# Mutating a nanobody against a bacterial RCK N-terminal domain-containing protein

The starting design is a 122-residue nanobody that sets all three CDR loops against its target, a bacterial RCK N-terminal domain-containing protein.

Target sequence: MNWILLIGDEKFNLDVIKAIKHPDSIRCYDVNEIKNRYCVDFGTDHIFYDYDETGSILMDYERKDLKKIPFKNPHIIIMTYTSEERLRNILQHSIFPKGIYVDNDFGLIIPMEEYVRLGMPTR

Starting nanobody: QVQLQESGGGLVQAGGSLRLSCAASGNIGRRSSMGWYRQAPGKEREFVAGIGRQGVAIYADSVKGRFTISRDNAKNTVYLQMNSLKPEDTAVYYCAVFRFMLFGRLDGVEYWGQGTQVTVSS

The two are predicted to dock like this:
Amino acid sequence: MNWILLIGDEKFNLDVIKAIKHPDSIRCYDVNEIKNRYCVDFGTDHIFYDYDETGSILMDYERKDLKKIPFKNPHIIIMTYTSEERLRNILQHSIFPKGIYVDNDFGLIIPMEEYVRLGMPTR
Amino acid sequence: QVQLQESGGGLVQAGGSLRLSCAASGNIGRRSSMGWYRQAPGKEREFVAGIGRQGVAIYADSVKGRFTISRDNAKNTVYLQMNSLKPEDTAVYYCAVFRFMLFGRLDGVEYWGQGTQVTVSS
Repeated sequence: MNWILLIGDEKFNLDVIKAIKHPDSIRCYDVNEIKNRYCVDFGTDHIFYDYDETGSILMDYERKDLKKIPFKNPHIIIMTYTSEERLRNILQHSIFPKGIYVDNDFGLIIPMEEYVRLGMPTR
Repeated sequence: QVQLQESGGGLVQAGGSLRLSCAASGNIGRRSSMGWYRQAPGKEREFVAGIGRQGVAIYADSVKGRFTISRDNAKNTVYLQMNSLKPEDTAVYYCAVFRFMLFGRLDGVEYWGQGTQVTVSS
């Protein structure tokens, strides 16, 4: 499985994610035995959203990457996907909050709108 | 493929110390975490400690203050210094490589070591 990081301000959490419509989803649910994991199931594939409640991911960022993040108290959600096509379809057609940043975990940390415009590179 | 090789286990008296090492061969990824889990006889495998590439460390409550995790990124090696050992620490200790944010979850572990036995006698 592959992932990108979604980075928002202090109000960014799973409740924000749950408000987003996911085209072609057949069910969405909190994963009962895994705190802070929300699943969007499409039948043949799925997306996990994992909220980093402790903030530990950001503490492990290099200084050069921290400078690219404009929020005073950033919150991170890991978006884990099994299909690149699904990832791109969701990012293109779902309405995420304005001002969210994406870290593609390959050197790109930019606003979501720019990430979509660039073709959502995962490598 | 990534292979994990643990070393440093053994028999020690209560109150004593051991240092575990685990070297990873191969590419473990840019933001991969390394850490330790343990399994005592008749119990489920449980998280002990984990550390990210920049040195952010997380410990299970049962070992906090007694165990120290560290990492050498140049050698892809993680260490667990275990001080003030108790009989309750007796277990097989497993090295793990896992996704950064999934500390403490078994479903986030990408690679397991073979395990090394730690036995603490009273």

Numbering runs sequentially along each chain, without an antibody scheme. In CDR1, Arg30 and Arg31 face an acidic patch formed by target Asp65, Asp103 and Asp105. CDR2 hydrogen-bonds to target Asp60. CDR3 lies across the target's hydrophobic Trp3, Ile34, Ile57 and Ile78, with charged side chains near target Arg37 and Asp50.

All structures and binding effects here are computed, and none has been tested experimentally. Each variant is made from, and compared with, the baseline, meaning the best design so far.

## 1. Arg105→Ile

Binder Arg105 in CDR3 rests on target Ile34 and forms a salt bridge with Asp50, but sits near the positively charged Arg37. Isoleucine is predicted to be neutral, and the baseline stands. It only grazes Ile34 and Arg37, so losing the salt bridge may offset relieving the repulsion.

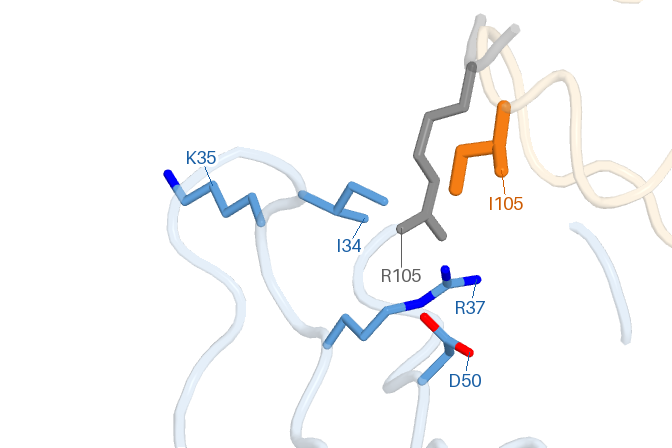
Arg105→Ile, with the old side chain in gray, the new one in orange, and target Ile34, Lys35, Arg37 and Asp50 in blue. In every panel, a dashed line is a polar contact in that particular model; the text follows the consensus of the predictions, so the two can differ.

## 2. Arg99→Asn

Binder Arg99 lies against target Trp3, also close to Arg37. The asparagine variant ranks higher and becomes the baseline. Asn99 keeps the Trp3 contact and adds target Ile78. In CDR1, Arg30 gains backbone hydrogen bonds with target Asp105, while Arg31 loses its salt bridge to that residue. Removing a positive charge beside Arg37 probably helps, though the CDR1 adjustment may contribute.

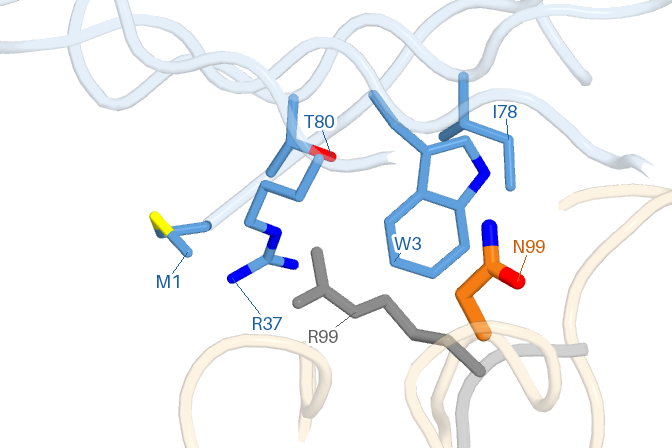
Arg99→Asn among target Met1, Trp3, Arg37, Ile78 and Thr80.

## 3. Arg31→Tyr

Binder Arg31 touches target Leu5, Tyr61 and Asp105 and forms salt bridges with Asp65 and Asp103. Tyrosine is predicted to be harmful and is not kept. It hydrogen-bonds to target Asp65 and the Glu62 backbone, which in this setting apparently fails to repay the lost salt bridges and Leu5 contact.

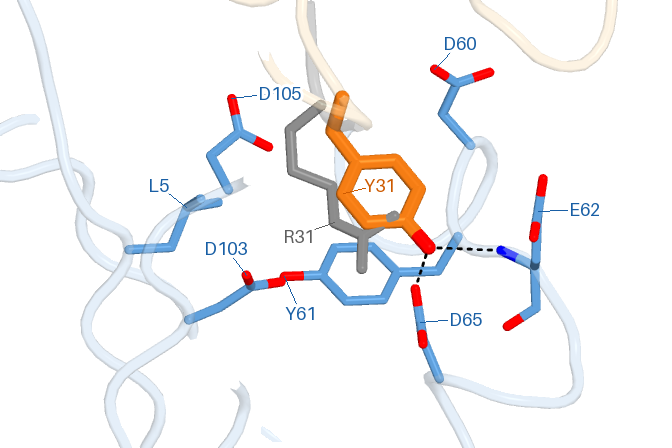
Arg31→Tyr with target residues including Leu5, Tyr61, Glu62, Asp65 and Asp103.

## 4. Arg30→Met + Arg53→Tyr

Binder Arg30 pairs with target Asp65 and bonds through its backbone to Asp105, while the backbone of binder Arg53 bonds to target Asp60. The double mutation ranks about level, leaving the baseline unchanged. Both new residues preserve those backbone bonds, and Met30 leans on target Phe106. Main-chain bonding may explain why such different side chains are tolerated.

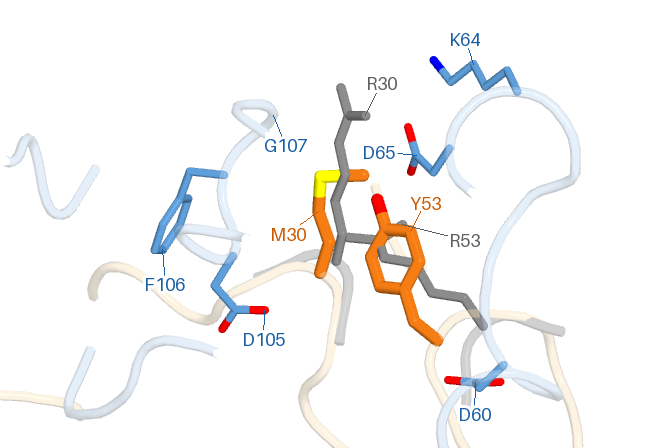
Arg30→Met + Arg53→Tyr near target Asp60, Asp65, Asp105 and Phe106.

## 5. Glu110→Ala

Glu110 in CDR3 hydrogen-bonds to target Asn2 and contacts Trp3. Trimming it to alanine is predicted to be beneficial, and the mutation is carried forward. Ala110 keeps the Trp3 contact without the hydrogen bond. No new contact explains the gain, but partly burying a carboxylate beside the indole may have cost more than the bond returned.

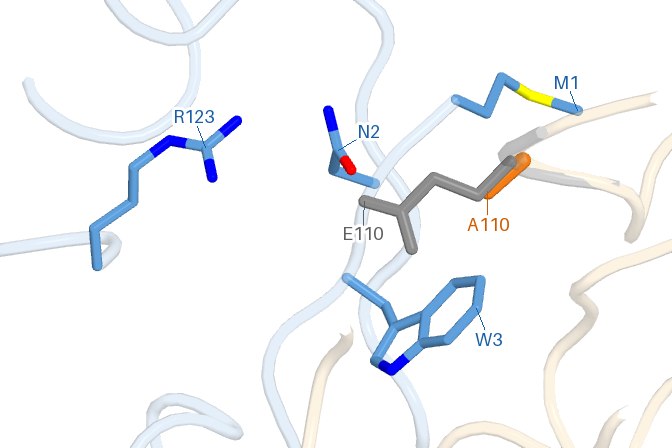
Glu110→Ala beside target Met1, Asn2, Trp3 and Arg123.

## 6. Phe100→Pro + Met101→Leu

Within CDR3, Phe100 meets target Ile57, and Met101 meets target Asp52 and Ile78. This variant is predicted to bind better, so both mutations stay. Pro100 remains on Ile57, while Leu101 retains methionine's partners and adds target Asp50 and Ile57. Leucine may fit more snugly and proline may steady the loop, but their contributions cannot be separated.

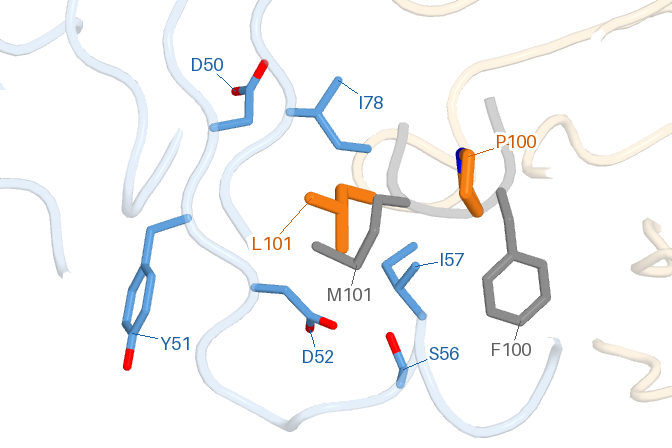
Phe100→Pro + Met101→Leu with target residues including Asp50, Asp52, Ile57 and Ile78.

## 7. Arg30→Ala

Binder Arg30 now lies along target Asp105, Phe106 and Gly107. With alanine the design ranks lower, and arginine stays. The backbone bonds to Asp105 survive, but the packing against that loop disappears. Since methionine was tolerated in variant 4, side-chain bulk seems to matter more here than charge.

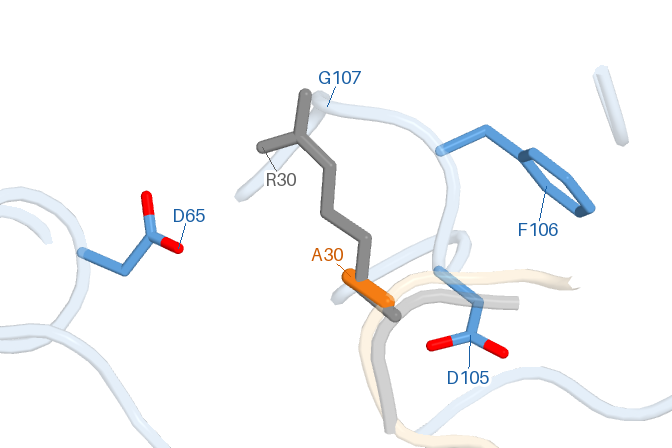
Arg30→Ala next to target Asp65, Asp105, Phe106 and Gly107.

## 8. Phe98→Met + Asp107→Trp + Tyr111→Asn

These CDR3 residues make only glancing contacts: Phe98 with target Trp3, Asp107 with target Met1 and Ile34, and Tyr111 with target Asn2. The combination is predicted to be strongly deleterious and is dropped. Trp107 settles on Ile34, which binder Arg105 releases. Met98 still skims Trp3, and Asn111 has no consistent partner. These contacts do not explain so large a loss; disturbed support for the loop is one possibility.

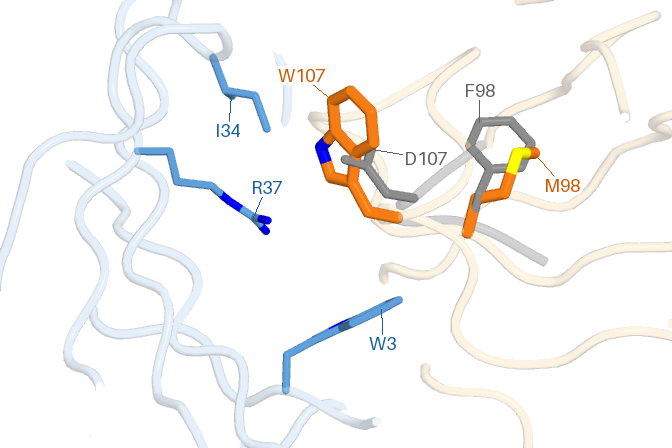
Asp107→Trp and Phe98→Met with target Trp3, Ile34 and Arg37.

## 9. Gly29→Gln

Gly29 in CDR1 only brushes target Asp105 and Phe106. Glutamine is predicted to be helpful and joins the baseline. It hydrogen-bonds to target Asn2 and fits against Trp3, Asp105 and Phe106, plausibly filling unused space. Binder Arg31 also changes partners, trading salt bridges with target Asp65 and Asp103 for contact with Ile57 and a hydrogen bond to the Asp60 backbone.

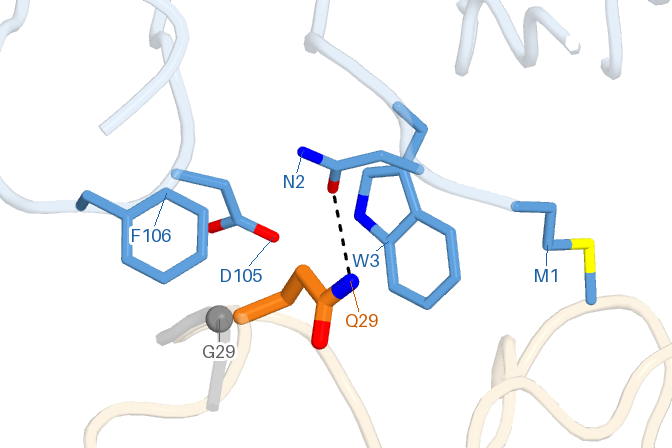
Gly29→Gln amid target Met1, Asn2, Trp3, Asp105 and Phe106.

## 10. Arg30→Ile + Arg31→Ala

Binder Arg30 covers the target loop from Asp105 to Gly107. Its neighbor Arg31 forms a salt bridge with target Asp60 and touches Leu5, Ile57, Tyr61 and Asp105. Replacing both is predicted to make binding far worse, and neither mutation is kept. Ile30 preserves most of its predecessor's contacts, whereas Ala31 holds only Leu5 and the backbone bond to Asp105. Binder Arg53 also loses its bond to Asp60. Position 31 is the likelier cause, though it is not isolated here.

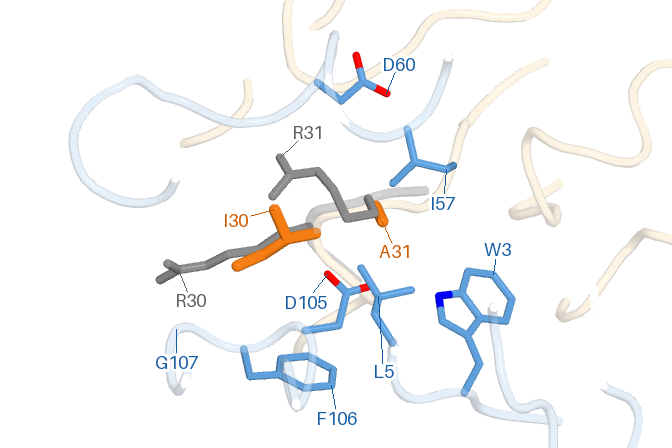
Arg30→Ile + Arg31→Ala with target residues including Leu5, Ile57, Asp60, Asp105 and Phe106.

## 11. Pro100→Leu

Binder Pro100 sits against target Ile57. The leucine variant ranks far lower, so proline remains. Although larger, Leu100 hardly reaches target Ser56 and Ile57, and both Arg53 and Gln54 in CDR2 lose their backbone bonds to target Asp60. Proline's compact, rigid ring probably helps seat the neighboring loops as well as its own.

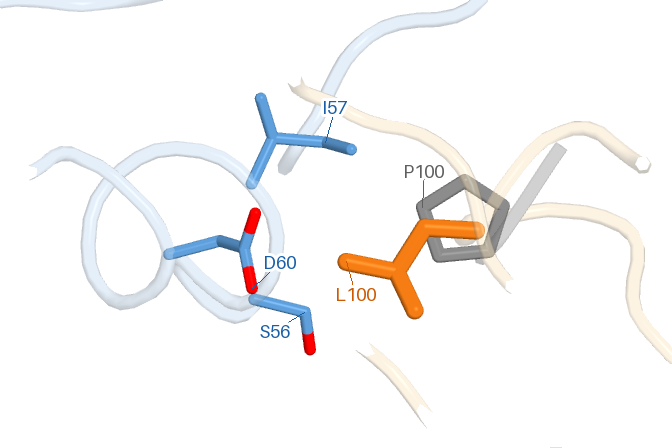
Pro100→Leu beside target Ser56, Ile57 and Asp60.

## 12. Ile28→Thr + Gly108→Ser

Binder Ile28 lightly contacts target Asp105 and Phe106, and binder Gly108 just reaches target Met1. Together the mutations are predicted to be harmful and are discarded. The new residues make the same faint contacts, so the interface offers no explanation. An effect on loop shape is possible.

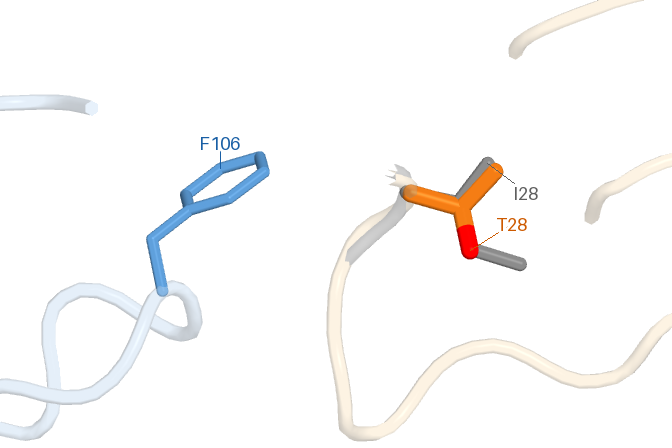
Ile28→Thr near target Phe106.

## 13. Arg31→Tyr + Phe98→Met

Binder Arg31 pairs with target Asp60 amid Leu5, Ile57 and Tyr61, while binder Phe98 skims target Trp3. This pair is predicted to be harmless, but the baseline is retained. Tyr31 again hydrogen-bonds to target Asp65 and the Glu62 backbone, and Met98 stays marginal. Binder Arg30 gains salt bridges with target Glu62 and Asp65. Tyrosine may cost less than in variant 3 because Arg31 has already given up Asp65 and Asp103, although Met98 could play a part.

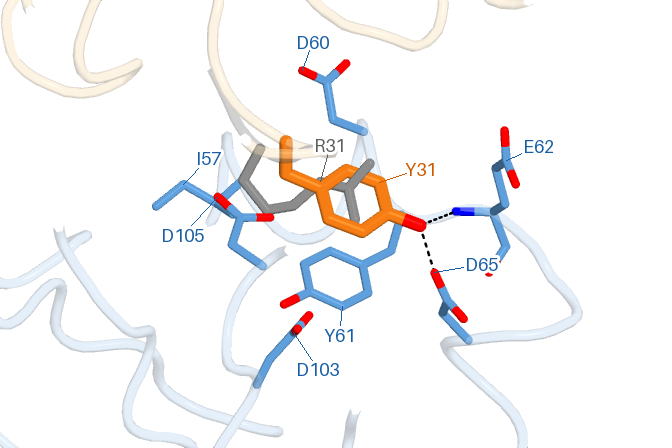
Arg31→Tyr with target residues including Ile57, Asp60, Tyr61, Glu62 and Asp65.

## 14. Gln29→His + Asn99→Leu + Arg105→Leu

Binder Gln29 bonds to target Asn2 and, like binder Asn99, touches target Trp3; binder Arg105 rests on target Ile34. The triple variant is predicted to bind much worse and is set aside. The replacements keep those contacts, and Leu99 adds target Met1 and Ile78. However, binder Leu102 loses target Ile34 and Arg37, and binder Arg30 loses target Gly107. Local gains may come at the expense of loop placement, with no single mutation clearly responsible.

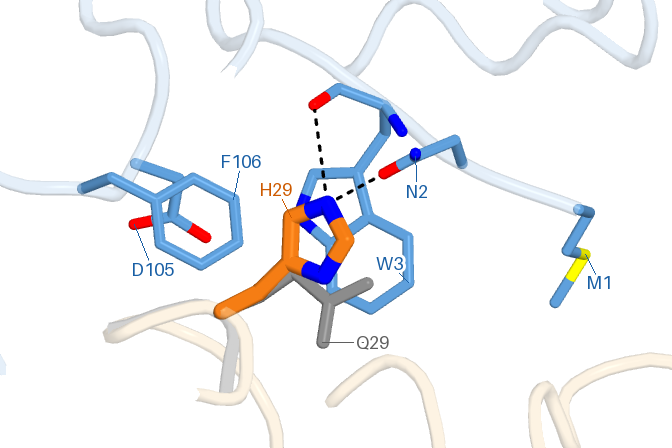
Gln29→His among target Met1, Asn2, Trp3, Asp105 and Phe106.

## 15. Ser32→Ala + Phe103→Val + Arg105→Asn

Ser32 in CDR1 contacts target Trp3. In CDR3, Phe103 has no lasting partner and Arg105 lies on target Ile34. This variant ranks higher and becomes the baseline. Ala32 stays on Trp3, Val103 remains off the interface, Asn105 only grazes Ile34, and binder Pro100 gains target Ile78. A methyl group may suit the indole better than a hydroxyl, and less positive charge near target Arg37 may help, but the credit belongs to the set.

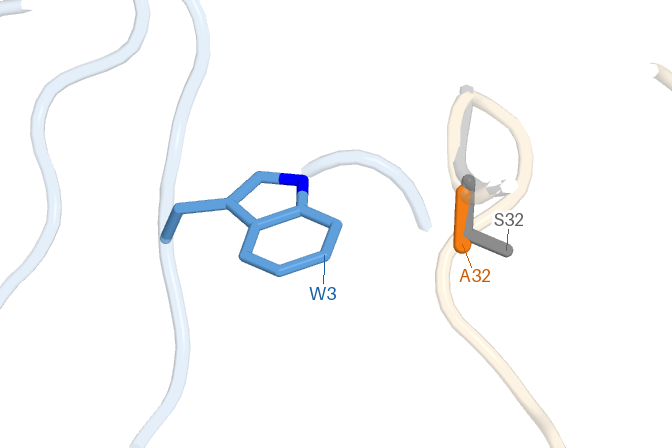
Ser32→Ala next to target Trp3.

## 16. Leu102→Asp

Binder Leu102 lies across target Ile34 and Arg37. Aspartate is predicted to be deleterious, so leucine stays. Asp102 forms a salt bridge with Arg37 but gives up Ile34, and binder Pro100 loses target Ile78. The charge pair probably cannot repay the lost hydrophobic contact and the cost of desolvating a carboxylate.

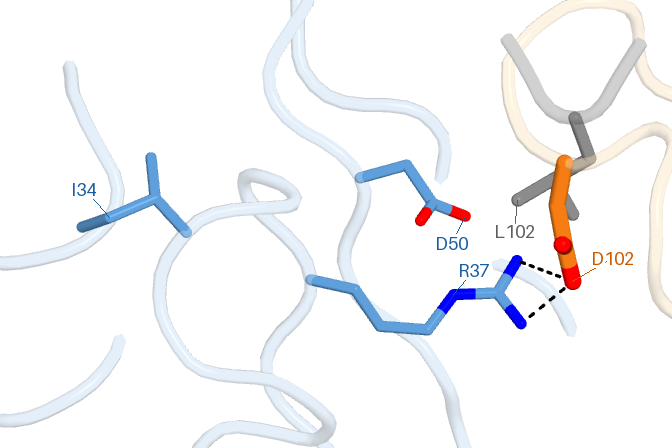
Leu102→Asp with target Ile34, Arg37 and Asp50.

## 17. Ala110→Leu

Binder Ala110 now makes only light contact with target Met1 and Trp3. Leucine is predicted to be neutral and is not adopted. It engages both more fully, but binder Pro100 loses target Ile78 and binder Leu102 loses target Arg37. The gains and losses appear to cancel.

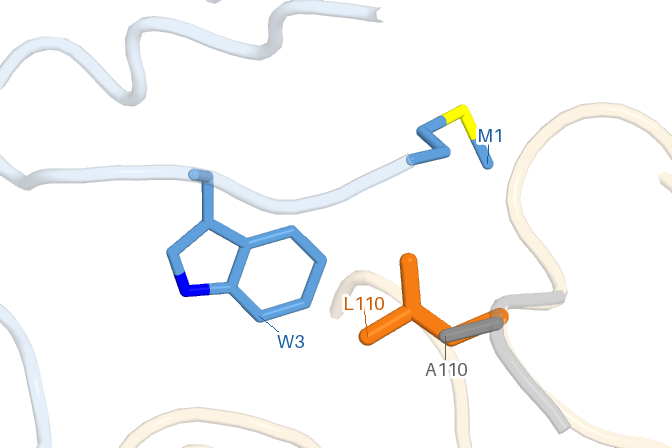
Ala110→Leu beside target Met1 and Trp3.

## The final design and what the target wants

The best design is variant 15, which ranks far higher than the start and has a confidently predicted interface. It carries Gly29→Gln + Ser32→Ala + Arg99→Asn + Phe100→Pro + Met101→Leu + Phe103→Val + Arg105→Asn + Glu110→Ala.

Final nanobody: QVQLQESGGGLVQAGGSLRLSCAASGNIQRRASMGWYRQAPGKEREFVAGIGRQGVAIYADSVKGRFTISRDNAKNTVYLQMNSLKPEDTAVYYCAVFNPLLVGNLDGVAYWGQGTQVTVSS

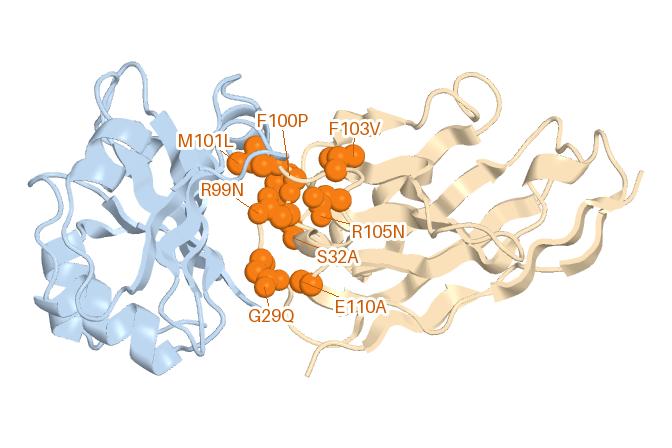
The final complex, with the target in pale blue, the binder in pale orange and side chains that differ from the start as orange spheres.

In CDR1, the predictions favor glutamine at 29, reaching target Asn2 and Trp3, and a long side chain at 30, lying on the target's Asp105 loop while the backbone supplies hydrogen bonds. Position 31 wants a large residue able to bond to the acidic surface, with arginine more dependable than tyrosine. CDR2 holds target Asp60 through the backbone at 53 and 54.

In CDR3, they favor proline at 100 and leucines at 101 and 102, covering target Ile57, Ile78 and Ile34. Around target Trp3, modest uncharged side chains do well: alanine at binder positions 32 and 110, and asparagine at 99. Extra bulk at 110 brings no predicted gain.

The predictions argue against cutting binder position 30, and probably 31, back to alanine, and against leucine at 100. They also disfavor charge along the hydrophobic surface, as with arginine at 99, aspartate at 102 or glutamate at 110, even when it buys a salt bridge or hydrogen bond. Loop residues with little target contact deserve caution too, since changing them in combination can carry a large predicted cost.